# Side chains at the interface of a minibinder and a TIGR03086 family protein

Our target was a TIGR03086 family protein from Actinomycetota. Its site combined loops and helices rich in phenylalanine, methionine and proline, with a few acidic side chains among them.

The target sequence: MSTNLRLYTSAVYAFEHVLKMAKPTAFSRKAPCAGWTGKDVYEHAAGNLAMIKSFAATGKGPKSTPKLGADPLGAWIKLRDQTLQVLDHAHVLESIAHDPFGPGFGPMTVDTLVGFMAADLVPHTWDMARTAKVDERLDSALVKHTLATWKALPDDVLRMPGMMAAAVKPVPGADAQTKMLNFLGRTV

The starting minibinder, 65 residues in four helices: MTEEEYDKKLSEKERKEAKKARKFYREYRELRKNGENKKELYEKAHEEGIPPMVIVAFVAIYLNQ

Structure prediction before any mutation:
């Protein structure tokens, strides 16, 4: 199992745990992302999981994206099982996702796509936990990976319109999770 | 496979989007090579309809290596 797949798997189960603890009212509640609700966080995360499954299985993106239904946890578990089963072959991680971010983007390995999507899912796990008013603690390896991934970007691209809010200055003594979230424009 | 060979498999709409994205990628590489400011390029790409996440993913994955 690659490092990227190990991290993404951990992040997928972290998000699943939040879904287990969430009451149905969480999906209509405002999320930390401006203009988003818990429904939007869920559909974004599930959409990326479906994207990985489709590129891993077929080399092409999915025809449609998951929508919030009557059983969000059950739908997530089914999608997770299917996705991880497809990824549980070494040759799949080395295979090529063609234009995963649109026509003309170019090829990348499924493993690279998985690593990038892990770094996206970790802050959204926190977004969902905050929205659902449940335990917000994230695994330290996930926090470290996420911060390292996003901190490598030039600030001008990271903060462009439609991407991330300006970094929040951490309070003195802030822990690693708070520092990561603050860097990504989240107030803890 | 060449860009021309790959592009023959794309719809007309997809070819238009691919041309737009590749123009952005080429211009980004030139500014980076010369150590130049890229703010105007990001703004132009956004105005032309390239999603911010595509711009970020490109920078994160292919050009910051």
């Amino acid at each position: 199992m690659s490092t990227n797949l190990r991290l993404y798997t951990s992040a997928v189960y972290a998000f699943e745990h939040v879904l287990k603890m969430a009451k149905p009212t969480a999906f209509s509640r405002k999320a930390p992302c401006a203009g988003w609700t818990g429904k939007d966080v869920y559909e974004h995360a599930a959409g990326n999981l479906a994207m990985i499954k489709s590129f891993a299985a077929t080399g092409k993106g999915p025809k449609s994206t998951p929508k919030l239904g009557a059983d969000p946890l059950g739908a997530w578990i089914k999608l997770r099982d299917q996705t991880l089963q497809v990824l549980d072959h070494a040759h799949v991680l080395e295979s090529i996702a063609h234009d995963p971010f649109g026509p003309g983007f170019g090829p990348m390995t499924v493993d690279t796509l998985v690593g990038f999507m892990a770094a996206d899912l970790v802050p959204h796990t926190w977004d969902m936990a905050r929205t659902a008013k449940v335990d917000e603690r994230l695994d330290s390896a996930l926090v470290k990976h996420t911060l390292a991934t996003w901190k490598a970007l030039p600030d001008d691209v990271l903060r462009m319109p439609g991407m991330m809010a300006a970094a929040v200055k951490p309070v003195p003594g802030a822990d690693a999770q708070t520092k990561m979230l603050n860097f990504l424009g989240r107030t803890v | 496979m060449t860009e021309e060979e790959y592009d023959k498999k794309l719809s007309e709409k997809e070819r238009k989007e691919a041309k737009k994205a590749r123009k952005f990628y080429r211009e980004y590489r030139e500014l980076r090579k010369n150590g130049e400011n890229k703010k105007e390029l990001y703004e132009k790409a956004h105005e032309e309809g390239i999603p911010p996440m595509v711009i970020v993913a490109f920078v994160a994955i292919y050009l910051n290596q």

At the start, the binder's fourth helix lay against nonpolar target residues, including Phe101, Phe105, Phe116 and Met163. Its first two helices met the target loop at Asp99, Pro103 and Phe105, and its third reached Asp156, Val157 and Met160.

All structures and binding effects here were computed, not measured. Each candidate was made from, and compared with, the best design so far, which we will call the template.

## 1. P52W

We begin with P52W, which was predicted to weaken binding. The binder's proline, early in helix 4, had rested against target Gly162 and Met163. With tryptophan there, no reliable bound arrangement emerged. Perhaps so large a ring could not fit that close to the target loop.

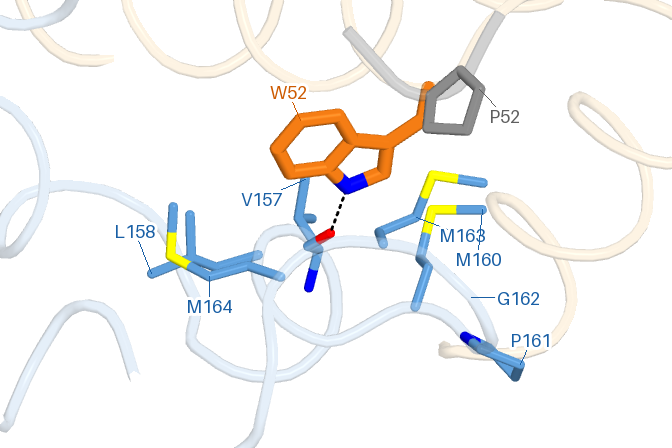
P52W, with the old side chain gray, the new one orange, and target residues including Gly162 and Met163 blue. These views use one predicted model apiece and draw its polar contacts as dashes; the description keeps to bonds found in a majority of the models.

## 2. V59L/Y62V

The modelled interaction got weaker with V59L/Y62V, both in helix 4. Binder Val59 had touched target Pro154 and Val157, while binder Tyr62 had no regular partner. The candidate's placement was uncertain, and we cannot separate the effect of the longer leucine from that of the lost ring.

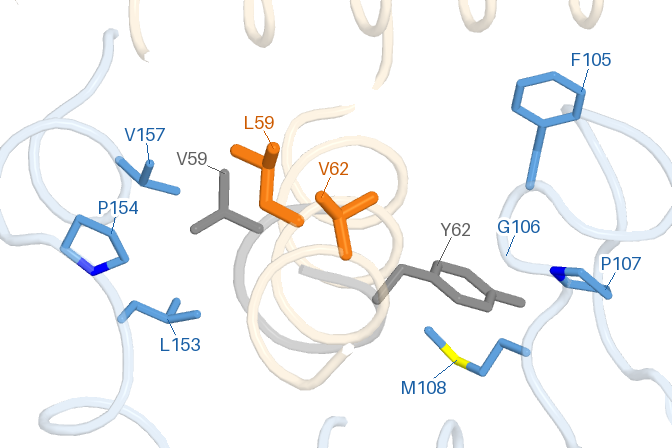
V59L/Y62V with target Pro107, Met108, Pro154 and Val157.

## 3. Y25L

Y25L, in helix 2, was predicted to be tolerated, leaving binding about the same. Leucine gave up the tyrosine's contact with target Phe105. Meanwhile, binder Ala21 met target Gly104, and binder Tyr42 gained a hydrogen bond to target Asp156. These shifts may have balanced out, and the template stayed as it was.

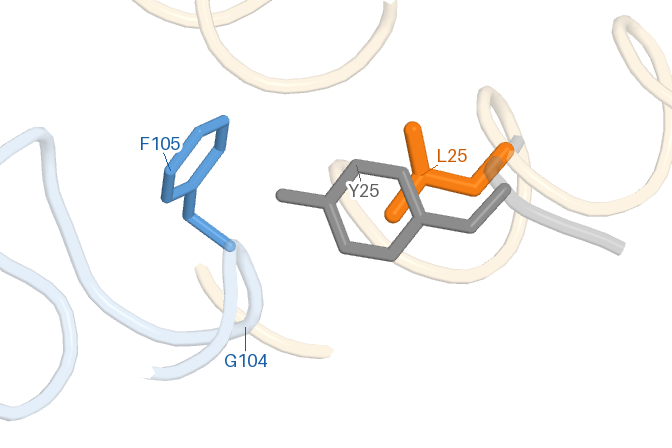
Y25L beside target Gly104 and Phe105.

## 4. E14I/F58L

Together, E14I/F58L were predicted to be very damaging. Binder Glu14, in helix 2, had leaned on target Pro103, and binder Phe58, in helix 4, on target Phe105. No convincing complex remained. Either a branched, nonpolar residue at 14 or the loss of aromatic contact at 58 could have been responsible.

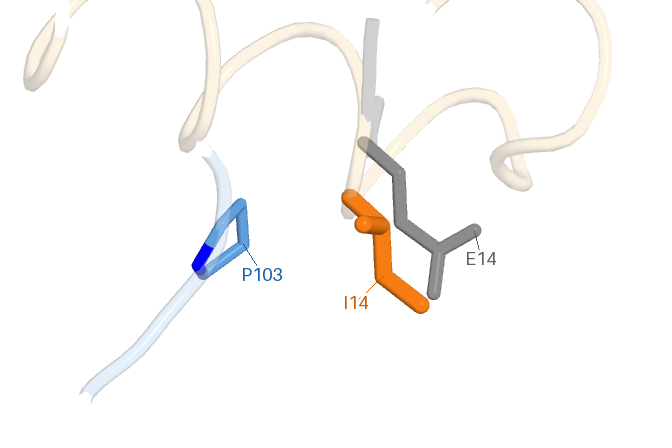
The E14I edit beside target Pro103.

## 5. E3Q

E3Q, in helix 1, was predicted to strengthen binding greatly. The glutamate had made no consistent contact, whereas glutamine hydrogen-bonded to target His98 and Asp99 and lay against Gly106 and Pro107. Binder Met1 and Tyr6 also reached target His98, although Tyr6 lost its hydrogen bond to target Asp99 and binder Asp7 came near that like charge.

Why might this help? Glutamate would tend to repel an aspartate, while a neutral amide of similar size can donate a hydrogen bond to it. This candidate became the template.

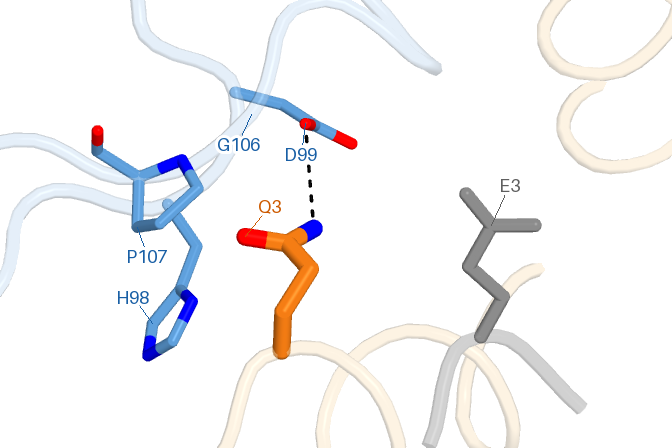
E3Q with target His98, Asp99, Gly106 and Pro107, the old binder laid onto the new pose.

## 6. M1F

At the binder's amino terminus, M1F was predicted to be harmless but no improvement, and it was not kept. Both residues hydrogen-bonded to target His98 through their backbone, which may explain the indifference. Notice that binder Gln3 lost its bond to target Asp99 and its contacts with Gly106 and Pro107 at no evident cost.

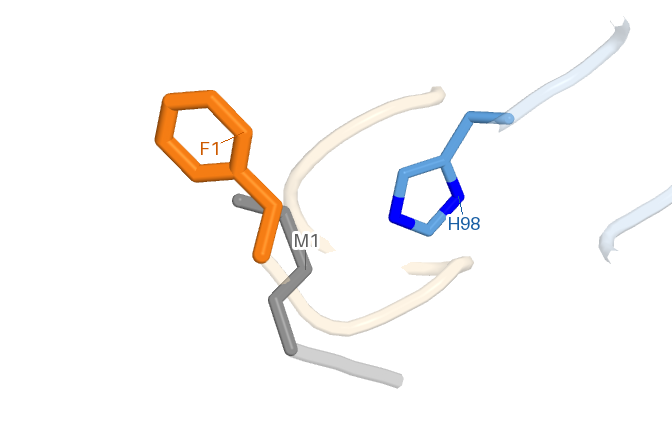
M1F next to target His98.

## 7. A18H

With A18H, the modelled interaction got much weaker. This helix 2 alanine had touched target Pro103. Histidine kept that contact and added hydrogen bonds to target Asp99 and the Gly104 backbone. However, binder Glu14 and Arg22 lost their contacts with the same loop, and binder Gln3 its bond to Asp99. The extra bulk may have unsettled the surrounding fit.

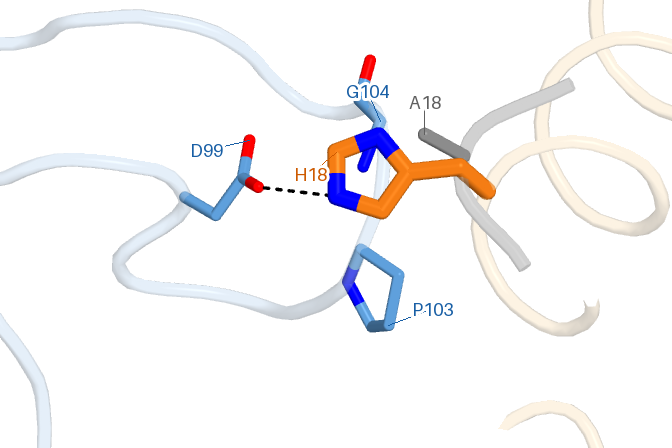
A18H among target Asp99, Pro103 and Gly104.

## 8. Q3F

Next came Q3F, predicted to be severely harmful. The binder's glutamine had hydrogen-bonded to target His98 and Asp99, which a phenylalanine side chain cannot do, and the candidate found no dependable position on the target. This suggests that position 3 needed more than the removal of a negative charge.

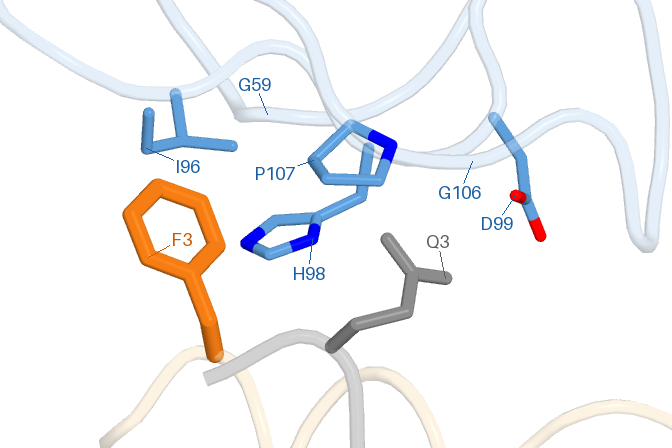
Q3F laid onto the earlier design's pose, with target His98, Asp99, Gly106 and Pro107.

## 9. Y6V

Y6V was predicted to weaken binding sharply. From helix 1, the tyrosine had covered target His98 and Asp99; with valine, the complex was poorly defined. Valine is shorter and less suited to helices, so it may have sacrificed both reach and local stability.

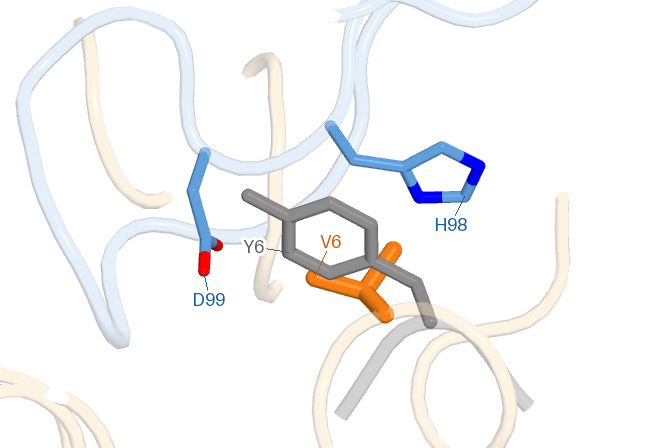
Y6V laid onto the earlier design's pose, near target His98 and Asp99.

## 10. Y42E

In helix 3, Y42E was predicted to be highly damaging. The tyrosine had lain across target Asp156, Val157 and Met160, and its replacement left no trustworthy bound structure. A plausible reading is that glutamate removed a broad packing surface while bringing one negative charge toward another.

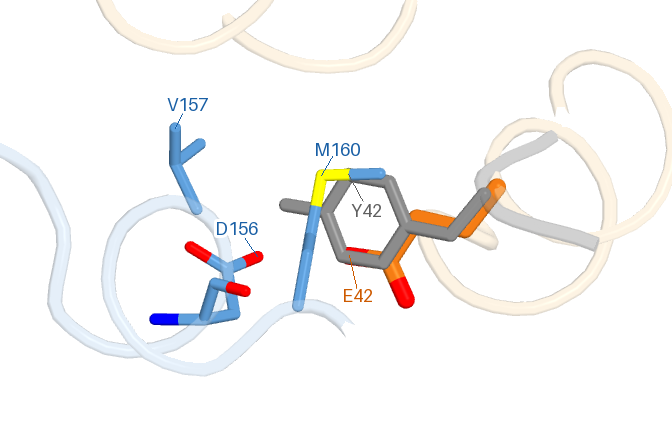
Y42E facing target Asp156, Val157 and Met160.

## 11. A60R

The modelled interaction became far weaker with A60R. The helix 4 alanine had nestled against target Phe116 and Leu153, but arginine found no lasting partner, and binder Gln3 and Arg22 also lost contacts. A long, charged side chain was probably a poor match for this close, nonpolar spot.

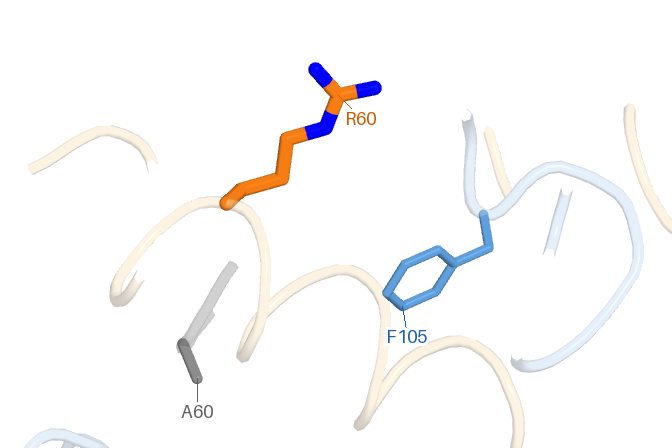
A60R with target Phe105, the old binder laid onto the new pose.

## 12. R22Y

R22Y, in helix 2, was predicted to be very harmful. Arginine and tyrosine both touched target Gly104. Binder Gln3 lost its links to target Asp99 and Gly106, but that had also happened harmlessly with M1F, so the contacts offered no clear explanation.

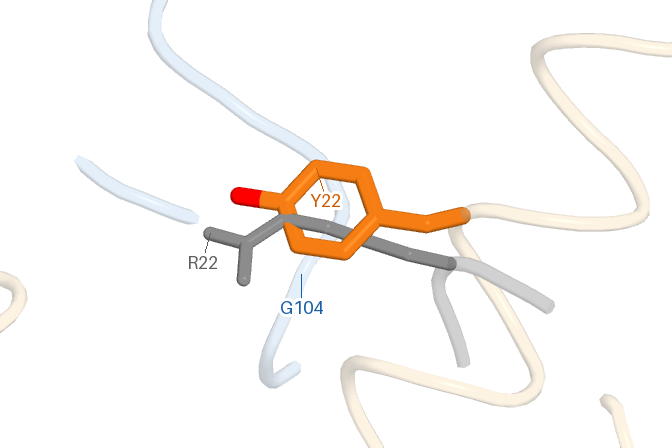
R22Y beside target Gly104.

## 13. E14K

The charge reversal E14K was predicted to weaken binding greatly. Lysine met target Pro103 just as the binder's glutamate had, so the contacts did not account for the result. Longer-range electrostatics could have contributed.

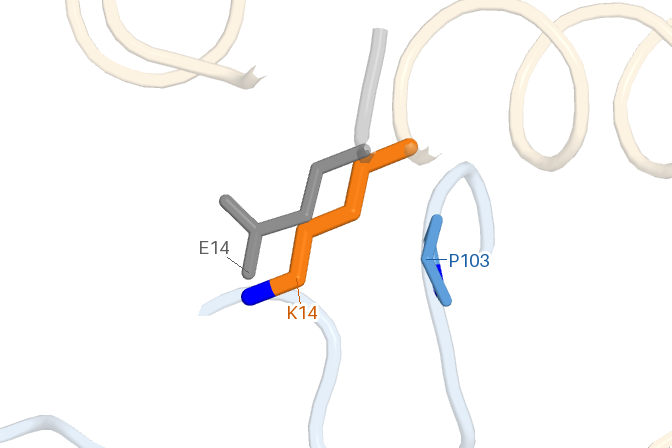
E14K next to target Pro103.

## 14. V54G/F58Y

The helix 4 pair V54G/F58Y was predicted to be advantageous, and both edits joined E3Q in the template. Valine had contacted target Phe101, and phenylalanine target Phe105. Now glycine only grazed those two rings, and tyrosine just brushed Phe105.

Elsewhere, binder Pro51 and Met53 settled against target Phe101, and binder Arg32 formed a salt bridge with target Asp156, while binder Glu14, Tyr25 and Tyr42 gave up some packing. The helix may have reseated itself, but neither edit can take the credit alone.

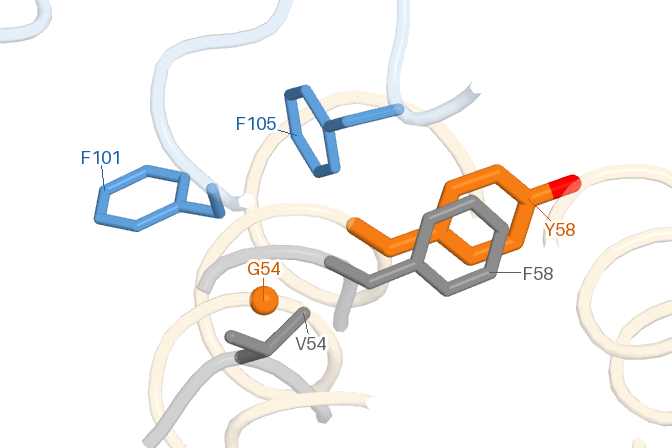
V54G/F58Y with target Phe101 and Phe105.

## 15. E17D/A57D

E17D/A57D was predicted to be severely damaging. Binder Glu17 had touched target Pro103, and binder Ala57 had sat among target Phe101, Phe105 and Phe116. The candidate could not be placed reliably. Burying an aspartate among aromatic rings seems the likelier problem, although the edits were not tried separately.

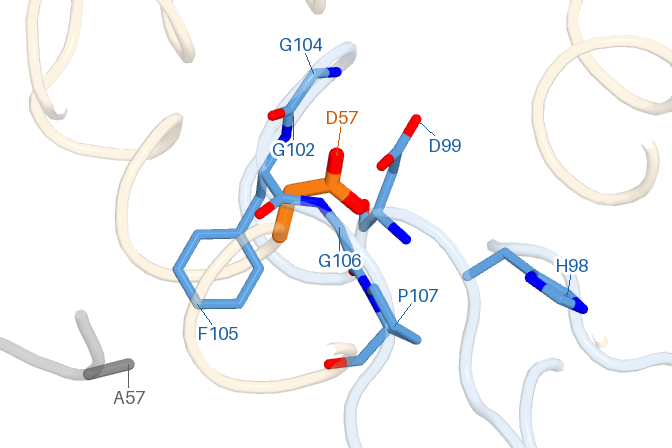
A57D laid onto the earlier design's pose, with target Asp99, Gly102, Gly104 and Phe105.

## 16. Y25I

With Y25I, the modelled interaction got stronger, and the edit entered the template. Isoleucine retained the contact with target Phe105. Binder Glu14, Ala21 and Tyr28 gained contacts with target Pro103, Phe105 and Val157, respectively, while binder Gln3, Arg22 and Arg32 lost some packing.

A compact side chain that still reached Phe105 may have let helix 2 fit better. Leucine had lost that contact, but on a different template, so the comparison is imperfect.

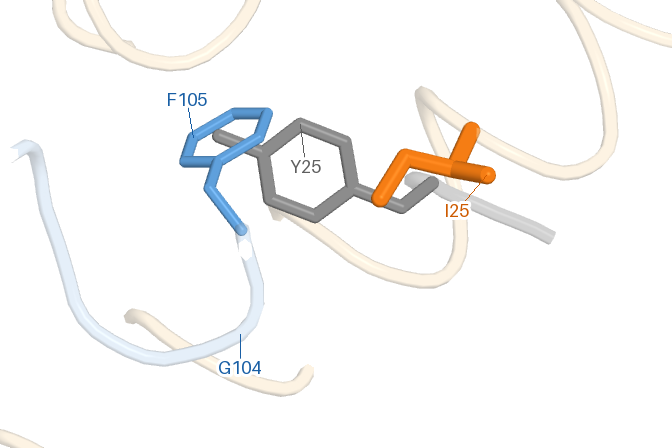
Y25I beside target Gly104 and Phe105.

## 17. Y42R

Y42R was predicted to weaken binding by a wide margin. In this template, binder Tyr42 hydrogen-bonded to target Asp156 and rested on it, Val157 and Met160. Arginine made a salt bridge to Asp156, bonded to its backbone and still touched Met160, but missed Val157. Pairing charges apparently could not replace the ring's fit.

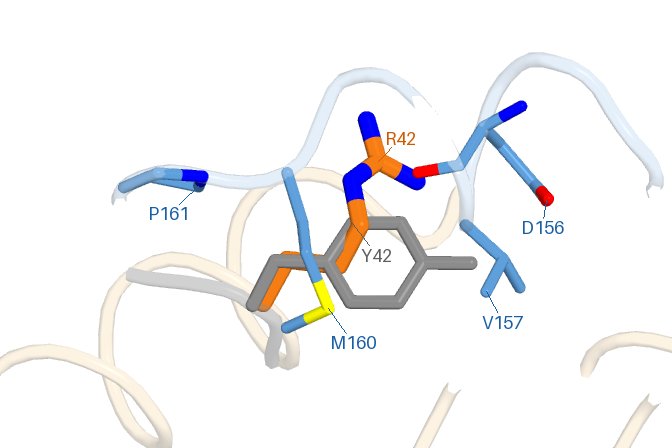
Y42R with target Asp156, Val157, Met160 and Pro161.

## 18. Y42N

At the same position, Y42N was predicted to be highly harmful. Asparagine bonded to the backbone of target Asp156 and touched Met160, but lacked the tyrosine's packing against Asp156 and Val157. A new hydrogen bond from binder Tyr28 to target Asp156 did not compensate, again suggesting that the ring's broad surface mattered.

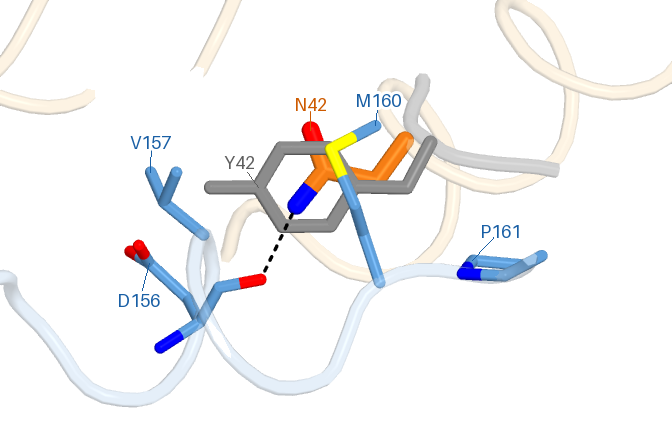
Y42N facing target Asp156, Val157, Met160 and Pro161.

## The resulting design and the target's preferences

The best design overall was candidate 16, carrying E3Q/Y25I/V54G/F58Y, and it was predicted to bind far more strongly than the start.

Its sequence: MTQEEYDKKLSEKERKEAKKARKFIREYRELRKNGENKKELYEKAHEEGIPPMGIVAYVAIYLNQ

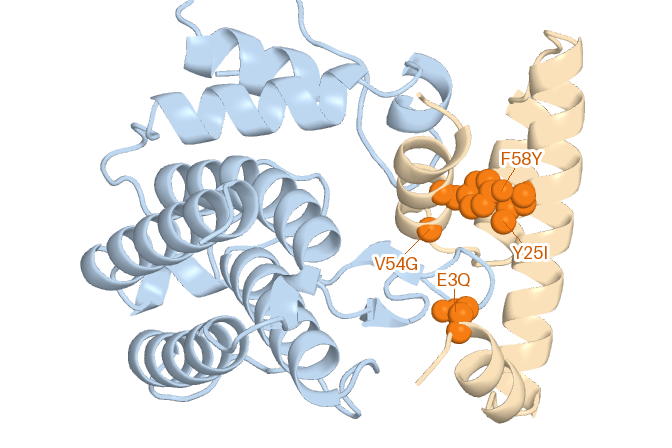
The whole final complex, with the target pale blue, the binder pale orange and the side chains that differ from the start as orange spheres.

So what did this target want? The predictions favored a largely nonpolar helix 4 against its phenylalanines and methionines, with proline at binder position 52, small alanines at 57 and 60, and Gly54 with Tyr58 as a pair. Around that core, they favored a neutral amide at 3 and tyrosine at 6 for target His98 and Asp99, isoleucine at 25 for target Phe105, and tyrosine at 42 to span target Asp156, Val157 and Met160. Binder Glu14 and Arg22 were best left alone, for less clear reasons.

The predictions argued against bulk at binder positions 18, 52 and 60, acids at 3 and 42, and charge on the nonpolar face of helix 4. They also cautioned against trading a close fit for a new hydrogen bond or salt bridge.